# Reshaping a Minibinder for a Nudix Hydrolase Domain, Step by Step

The target is a Nudix hydrolase domain-containing protein from Candidatus Shapirobacteria.

Target sequence: MKEYRATPKYPFHTSCGGVIIKKGKILLLHRFITEKWPYDSWHLPKGTKLVGETNKQTVERECLEETGYEVKVLRKIGSLKSDYNLNDDTVAHKITHYYLCRPAKRKTKEIIEHDEIKWVEISLAKKLLADFKLWEHEEKILQKLL

Starting binder, 63 residues: MTREEKVAELRAFFNAVLEQVQRESGGEFNAKNATETPELYYAIESDDDALIDATLAKFRALQ

Predicted structure:
């Protein structure tokens, strides 16, 4: 198994993500409404942990892939649990670990999976993340920052 | 006990439940057979000593 993504025989999924903070703003991913994605939604950068990675390594890789920034991982903020249907008979159990990060070098301006990235004031970020109600409720991670 | 030793014991409980699911359902999880493994998985992954301690105490008591 190359990654900790759920299957029917092992329905457990581990992801790691980052709150990249600079001058009172955090970096969010924005996904536009399409026919296949009927939500105008905002997300923290995150992704599935690979076999052989530490959580820190997962955060560094996923932040680079999704935002183009190398990051310095500062500390763990917390984790979120979420369940999703893997198939008609099996529920996947997902945990996502979130880390506070500082941006370092921006290696690229190309981003994947999302339509844009944006630096957002923390109070607005909580509101934007809260508007997406389907799954992780990522605004809860920002509430732990105080 | 260190956190690492506690997590290792939780993982032993987790693996034991996985083995039972393998025997009883051919490895397929469903609502009837997947009650305890999410709890163990979340504690193992948590880095939360209080959750680790509480979960460990619970599963030791069930033995």

Every structure here is a computed model, and whether a substitution helps, hurts or leaves binding alone was also judged by computation, not measured.

1. What happens when the proline in the binder's helix 2 gives way to glycine? The substitution is P38G, and in the starting design, our first reference, Pro38 rests against the target's His93. The change is predicted to strengthen binding by a large margin, so P38G is carried forward. Gly38 itself makes only slight contact with the target's Phe12 and His93. The gains lie elsewhere on the binder: Leu18 now also meets Phe12, the backbone of Ala34 hydrogen-bonds to His93, and the Tyr42 side chain hydrogen-bonds to the backbone of Lys94. Perhaps the smaller residue lets its neighbors settle closer.

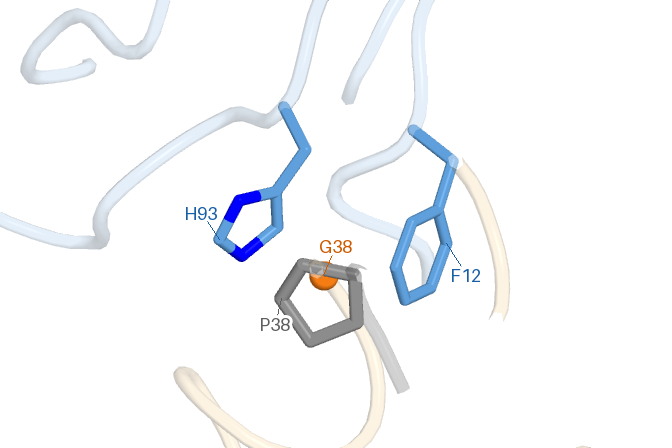
P38G in close-up, with the old side chain in gray, the new residue in orange and the target's Phe12 and His93 in blue. Throughout, dashed lines are the polar contacts of just the one model drawn; the text counts only contacts that most of the models share.

2. Can smaller or more flexible side chains do the work of two aromatics and a glutamate? This step combines F29M + Y42H + E45M. In the reference, Phe29, in a loop, covers the target's Pro11 and Phe12. Tyr42, in helix 2, lies over Lys81, His93, Lys94 and Ile95, with hydrogen bonds to Asp83 and to the backbone of Ser82 and Lys94. Glu45, a little further along, touches Ile95 and hydrogen-bonds to His97. The trio is predicted to be very harmful, and the reference stands. The model finds no pose it trusts, so there are no new contacts to read. Methionine cannot replace glutamate's hydrogen bond, which may contribute, but the three effects cannot be separated.

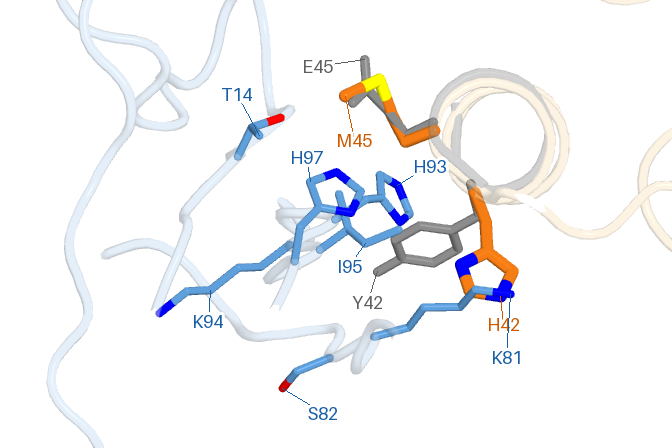
Y42H and E45M laid onto the reference's pose, near the target's Lys81, Ser82, His93, Lys94, Ile95 and His97.

3. How much does helix 2 depend on its larger side chains? Here the substitutions are T37A + Y41T + E45S. Thr37 touches the target's Phe12, Tyr41 covers Phe12 and hydrogen-bonds to Thr14, and Glu45 has the Ile95 and His97 contacts described above. By the model, this version is far less likely to bind, and it is set aside. Its placement on the target is too uncertain to give contacts. All three replacements are smaller, and Y41T also removes an aromatic ring, so lost contact area is a reasonable suspect.

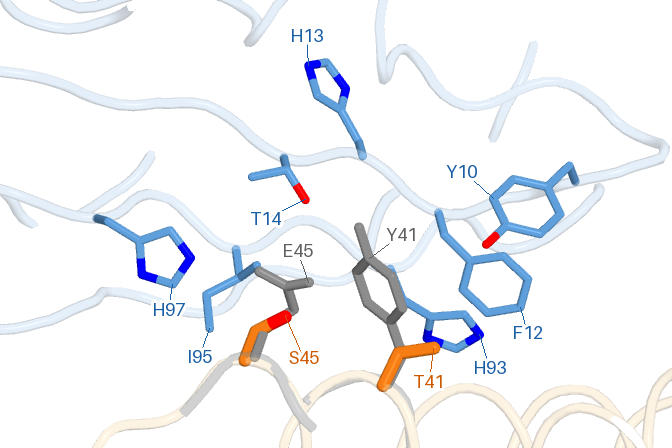
Y41T and E45S laid onto the reference's pose, near the target's Phe12, Thr14, His93, Ile95 and His97.

4. Does Tyr41 need its hydroxyl? The step is E28H + A34S + Y41F. Glu28, in a loop, has no steady contact with the target; Ala34, in helix 2, hydrogen-bonds to His93 through its backbone; Tyr41 touches Phe12 and hydrogen-bonds to Thr14. Together the substitutions are expected to give a stronger binder, a clear gain though not a dramatic one, and all three join the reference. His28 still has no steady contact. Ser34 keeps the backbone bond and adds one from its side chain to His93. Phe41 gives up the bond to Thr14 but now lies against Phe12, His93 and Ile95. Greasy, aromatic contact may suit this spot, though the credit cannot be divided.

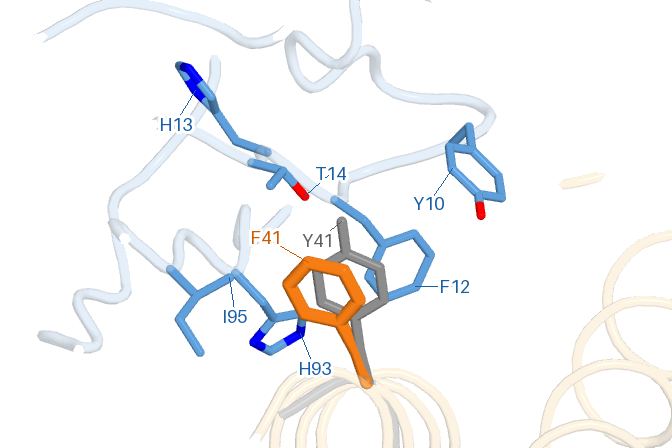
Y41F in close-up, with the target's Phe12, Thr14, His93 and Ile95.

5. Would branched side chains and a bigger aromatic fit as well? This step tries L18V + F41I + Y42W. Leu18, in helix 1, touches the target's Tyr10 and Phe12; Phe41 and Tyr42 hold the contacts already described. The combination is predicted to weaken binding severely, so the reference is unchanged. No reliable pose emerges. Tryptophan keeps an aromatic surface but lacks tyrosine's hydroxyl, while valine and isoleucine offer less bulk than the residues they replace; any of these could matter.

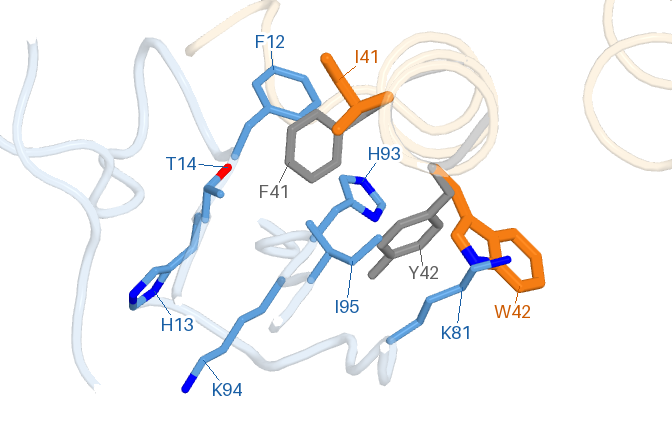
F41I and Y42W laid onto the reference's pose, near the target's Phe12, Lys81, His93, Lys94 and Ile95.

6. What if three aromatic residues go at once? The substitutions are F29V + F41M + Y42Q, which replace the rings facing Pro11 and Phe12, then Phe12, His93 and Ile95, and finally the strand residues from Lys81 to Ile95. The model rates the result a much weaker binder, and none of it is kept. Without a dependable pose, the new contacts are unknown. The shared feature is the loss of aromatic surface, the likeliest common cause.

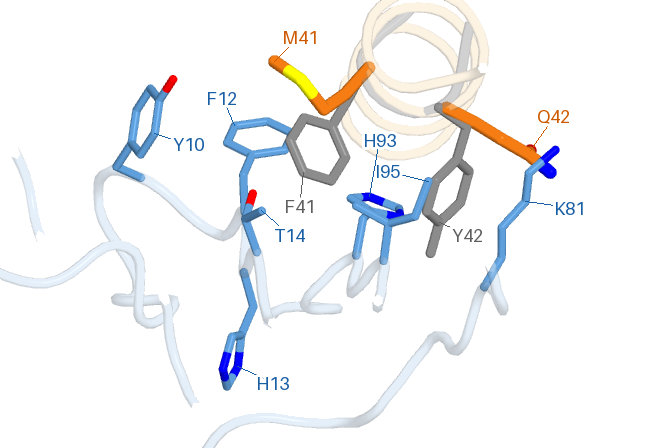
F41M and Y42Q laid onto the reference's pose, near the target's Phe12, Lys81, His93 and Ile95.

7. Could position 38 use a long, charged side chain? G38R stands alone here, replacing a glycine that only grazes Phe12 and His93. It is predicted to be harmful, to a plain but not extreme degree, and Gly38 stays. Arg38 does form a salt bridge with the target's Asp83 and lies against His93. Yet Leu18 loses Phe12, and the backbone hydrogen bonds from Gly26 to Lys9 and from Ser34 to His93 disappear. The bulk of arginine may cost more nearby than its new charge pair returns.

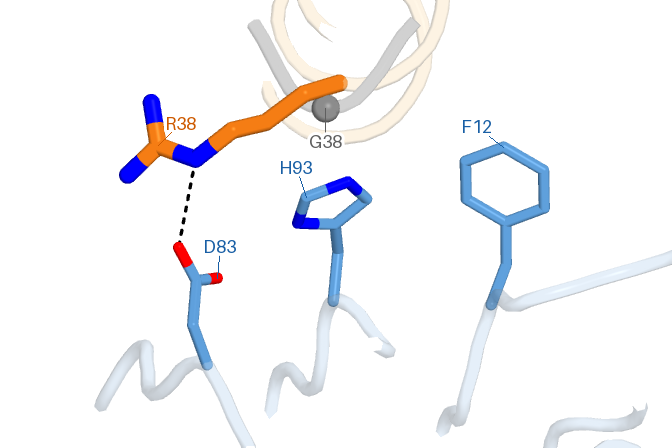
G38R in close-up, with the target's Phe12, Asp83 and His93.

8. Can a hydroxyl in the loop make up for a lost ring in helix 2? The step is F29Y + Y42A + D47E. Phe29 covers Pro11 and Phe12, Tyr42 has its broad set of contacts and hydrogen bonds, and Asp47, in a loop, forms a salt bridge with the target's Lys76. The set is expected to be a weaker binder, so the reference holds. Tyr29 gains contact with Lys9 and a hydrogen bond to its backbone, and Glu47 keeps the salt bridge. Ala42, however, touches only Lys81. That loss is the most visible one, though the step does not isolate it.

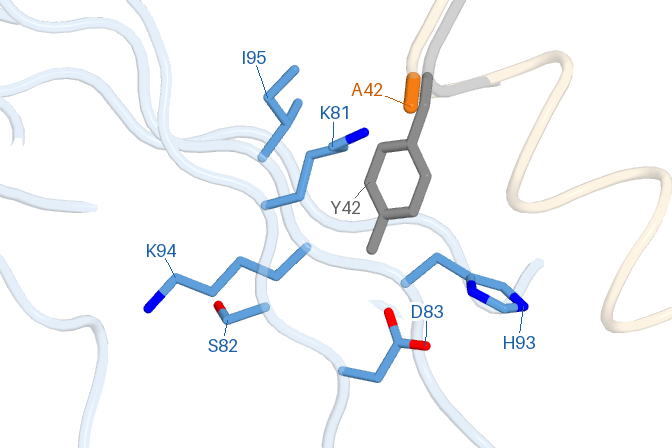
Y42A in close-up, with the target's Lys81, Ser82, Asp83, His93, Lys94 and Ile95.

9. How does helix 2 respond to a reversed charge and two smaller residues? The substitutions are S34G + F41T + E45K. Ser34 hydrogen-bonds to His93 through both backbone and side chain, Phe41 covers Phe12, His93 and Ile95, and Glu45 touches Ile95 and bonds to His97. This version is much less likely to bind, by the model, and is dropped. It has no pose firm enough to interpret. Glycine cannot supply serine's side-chain bond and threonine has no ring, so several losses may add up.

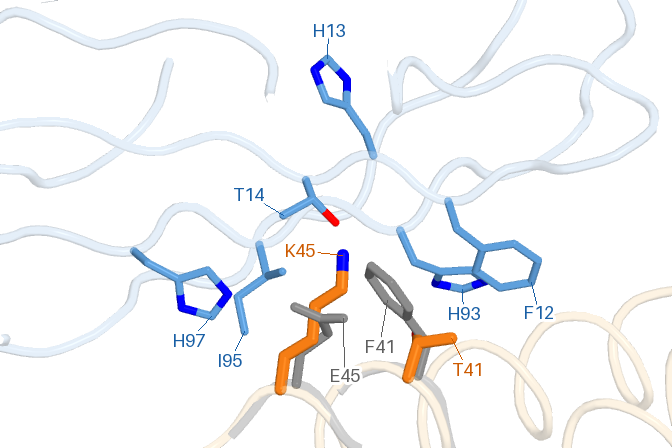
F41T and E45K laid onto the reference's pose, near the target's Phe12, His93, Ile95 and His97.

10. Is more aromatic surface better? F14W + L18Q + F41W puts in two tryptophans and a glutamine. Phe14 and Leu18, both in helix 1, touch Tyr10 and Phe12, while Phe41 meets Phe12, His93 and Ile95. Binding is predicted to weaken greatly, and the reference remains. Trp14 keeps both of its contacts and Trp41 even adds Lys94, but Gln18 only skims Phe12. The hydrogen bonds from Gly26 to Lys9 and from Glu45 to His97 are gone. Polar glutamine suits an aromatic patch poorly, one possible reason among the three.

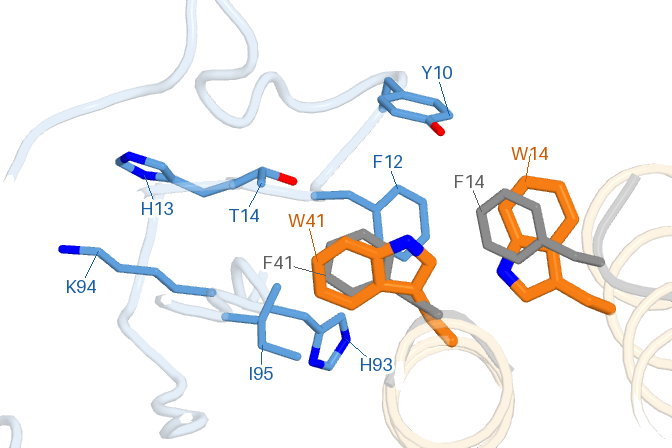
F14W and F41W in close-up, with the target's Tyr10, Phe12, His93, Lys94 and Ile95.

11. What if position 18 stays greasy while position 41 takes tryptophan? The step is L18I + F41W + D47E, touching the residues that meet Tyr10 and Phe12, the Phe12, His93 and Ile95 group, and Lys76. It is predicted to be harmful, though not drastically, and nothing is carried forward. Ile18 keeps Phe12 but loses Tyr10, and Trp41 keeps only Phe12. Glu47 still pairs with Lys76. Tryptophan may simply be too large to sit well at position 41.

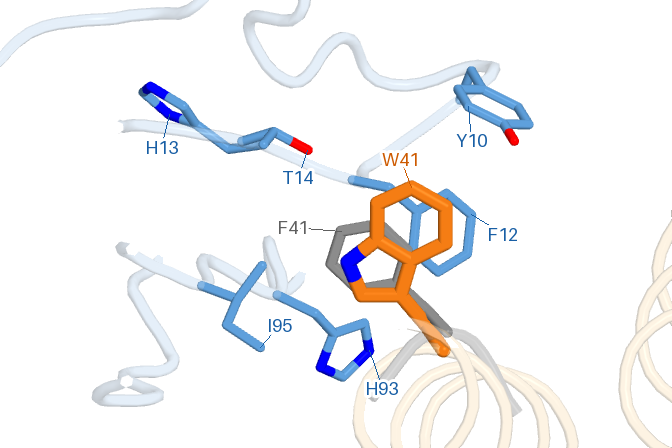
F41W in close-up, with the target's Phe12, His93 and Ile95.

12. Can position 41 take its tyrosine back? Here F41Y comes with F14P + S34N. The residues replaced are the ring over Tyr10 and Phe12, the serine bonded to His93, and the ring over Phe12, His93 and Ile95. The model expects a far weaker binder, and the reference is kept. No trustworthy pose results. Proline tends to disrupt helices, and position 14 lies in helix 1, so F14P is a strong suspect; the step says little about F41Y itself.

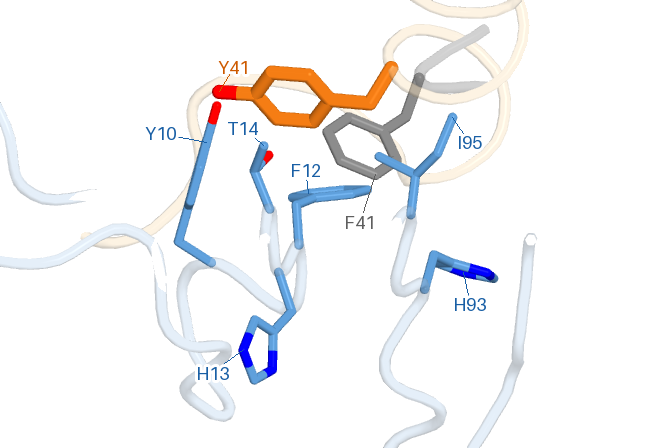
F41Y laid onto the reference's pose, near the target's Phe12, Thr14, His93 and Ile95.

13. Do small, polar or charged residues suit the loop and position 42? The substitutions are G27S + F29S + Y42E. Gly27 makes slight contact with the target's Pro8 and Lys9, Phe29 covers Pro11 and Phe12, and Tyr42 reaches from Lys81 to Ile95. Together they are predicted to be severely harmful, and the reference is untouched. The modelled placement is too unsure to show new contacts. Two aromatic rings are lost, and Glu42 would bring a negative charge to a site near Asp83, though lysines lie nearby too.

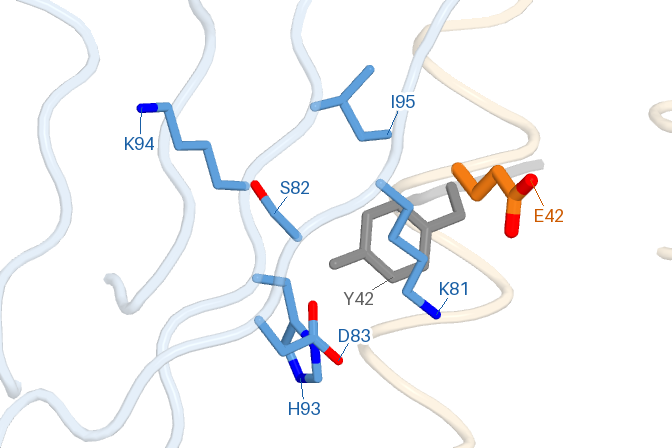
Y42E in close-up, with the target's Lys81, Ser82, Asp83, His93, Lys94 and Ile95.

14. What does Tyr42 contribute by itself? Y42N is the only substitution, so this step isolates the position. Tyr42 touches Lys81, His93, Lys94 and Ile95 and hydrogen-bonds to Asp83 and to the backbone of Ser82 and Lys94. Asparagine is predicted to weaken binding clearly, and Tyr42 stays. Asn42 makes only slight contact with Lys81 and Ile95, and the hydrogen bonds are gone. It is polar, but it is shorter and has no ring, which probably explains the loss.

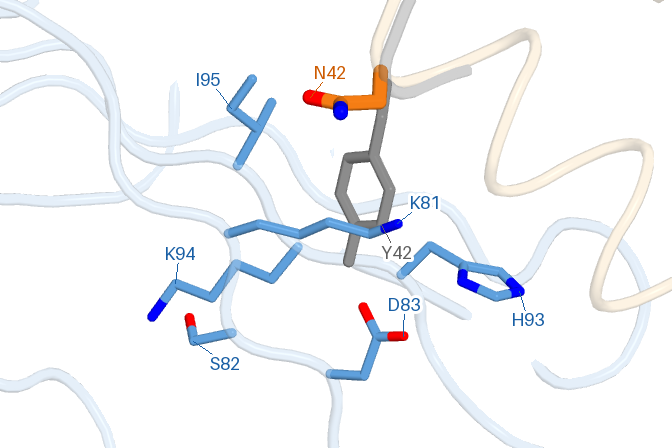
Y42N in close-up, with the target's Lys81, Ser82, Asp83, His93, Lys94 and Ile95.

15. Does histidine at position 42 fare differently in other company? This step pairs Y42H with L18K + F41I, altering the contacts with Tyr10 and Phe12, with Phe12, His93 and Ile95, and with the Lys81 to Ile95 stretch. The outcome is a much lower predicted chance of binding, and the reference persists. Again there is no pose to rely on. Lysine puts a charge where leucine met two aromatic residues, a plausible problem, but not one this step can single out.

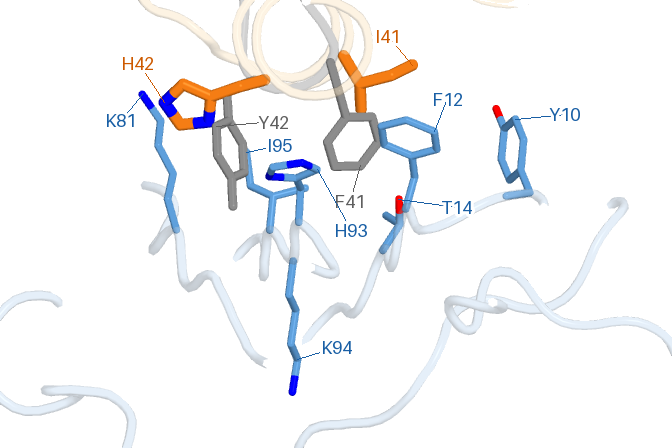
F41I and Y42H laid onto the reference's pose, near the target's Phe12, Lys81, His93, Lys94 and Ile95.

16. Can the loop supply bulk that helix 2 gives up? G27M + F41G + Y42T adds a long side chain beside Pro8 and Lys9 while removing the rings at 41 and 42. The trade is predicted to be badly harmful, and all three substitutions are left out. The model offers no secure pose. Losing two neighboring aromatic rings probably removes more contact than one methionine can return.

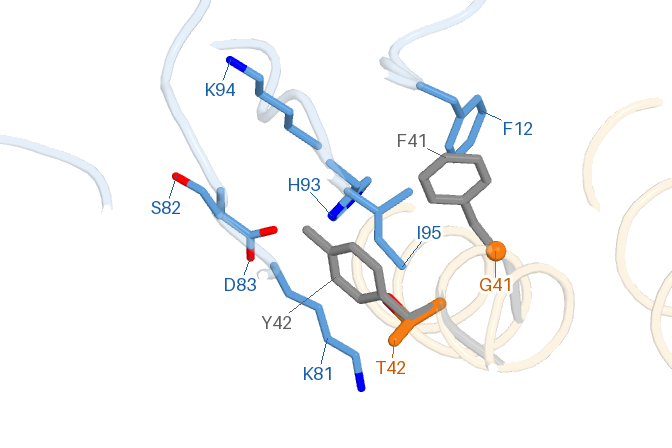
F41G and Y42T laid onto the reference's pose, near the target's Phe12, Lys81, Asp83, His93 and Ile95.

17. Does position 14 need a ring, or just a greasy side chain? F14I tests this alone, replacing the phenylalanine that touches Tyr10 and Phe12. The result is expected to be a weaker binder, by a plain margin, and Phe14 is retained. Ile14 reaches Phe12 but not Tyr10. Elsewhere, Gly26 loses its bond to Lys9, Phe29 its contact with Phe12, and Tyr42 its bond to the backbone of Ser82. Isoleucine is greasy but not aromatic, so the ring itself may matter here.

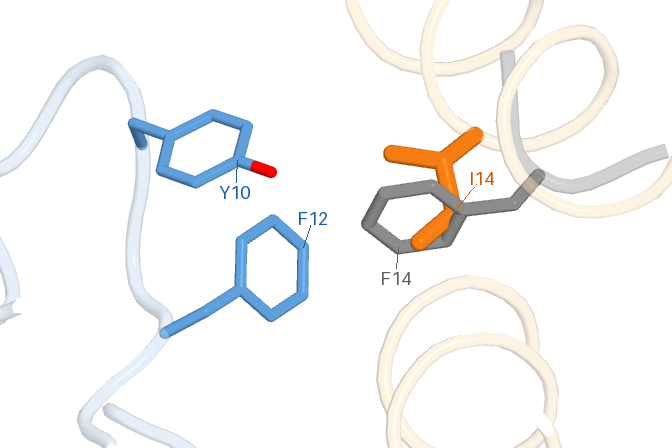
F14I in close-up, with the target's Tyr10 and Phe12.

The best design overall is the one from step 4, which carries P38G + E28H + A34S + Y41F and is predicted to bind far better than the starting design.

Best design: MTREEKVAELRAFFNAVLEQVQRESGGHFNAKNSTETGELFYAIESDDDALIDATLAKFRALQ

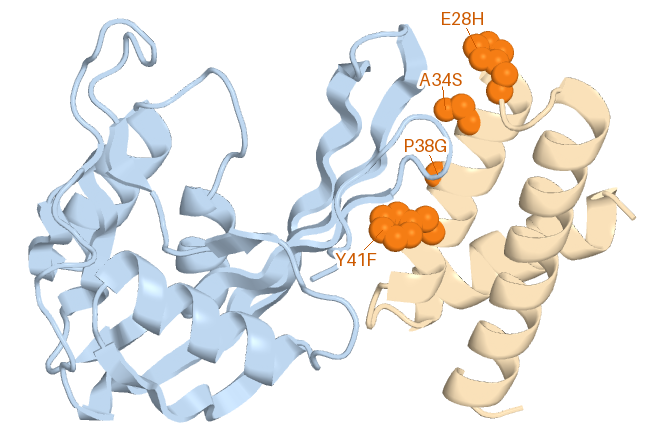
The whole complex, with the target in pale blue, the binder in pale orange and the side chains that differ from the start as orange spheres.

What does this target want from a binder? The predictions favor aromatic and greasy side chains against its Tyr10, Pro11 and Phe12, supplied by Phe14, Leu18 and Phe29. The case for Phe14 is the clearest, since isoleucine alone is predicted to do worse; the changes at 18 and 29 always came in company.

Along the target's strands, the predictions favor a tyrosine at position 42, which joins a ring to hydrogen bonds. Asparagine alone is predicted to weaken binding, and no other replacement was part of an improvement. At 41, phenylalanine belongs to the best design, and every later combination that changed it is predicted to do worse, tryptophan included. No step tested it alone.

Position 38 favors glycine: both proline and arginine are predicted to be worse there, even though arginine gains a salt bridge. Around the edges, Ser34 and Glu45 offer hydrogen bonds to His93 and His97, and Asp47 a charge pair with Lys76. These look worth keeping, but their separate value is untested.

What the predictions advise against is bulk at 38, loss of the rings at 14 and 42, and, more tentatively, polar or charged residues at 18. A new contact is no guarantee of a better binder if it costs the contacts around it.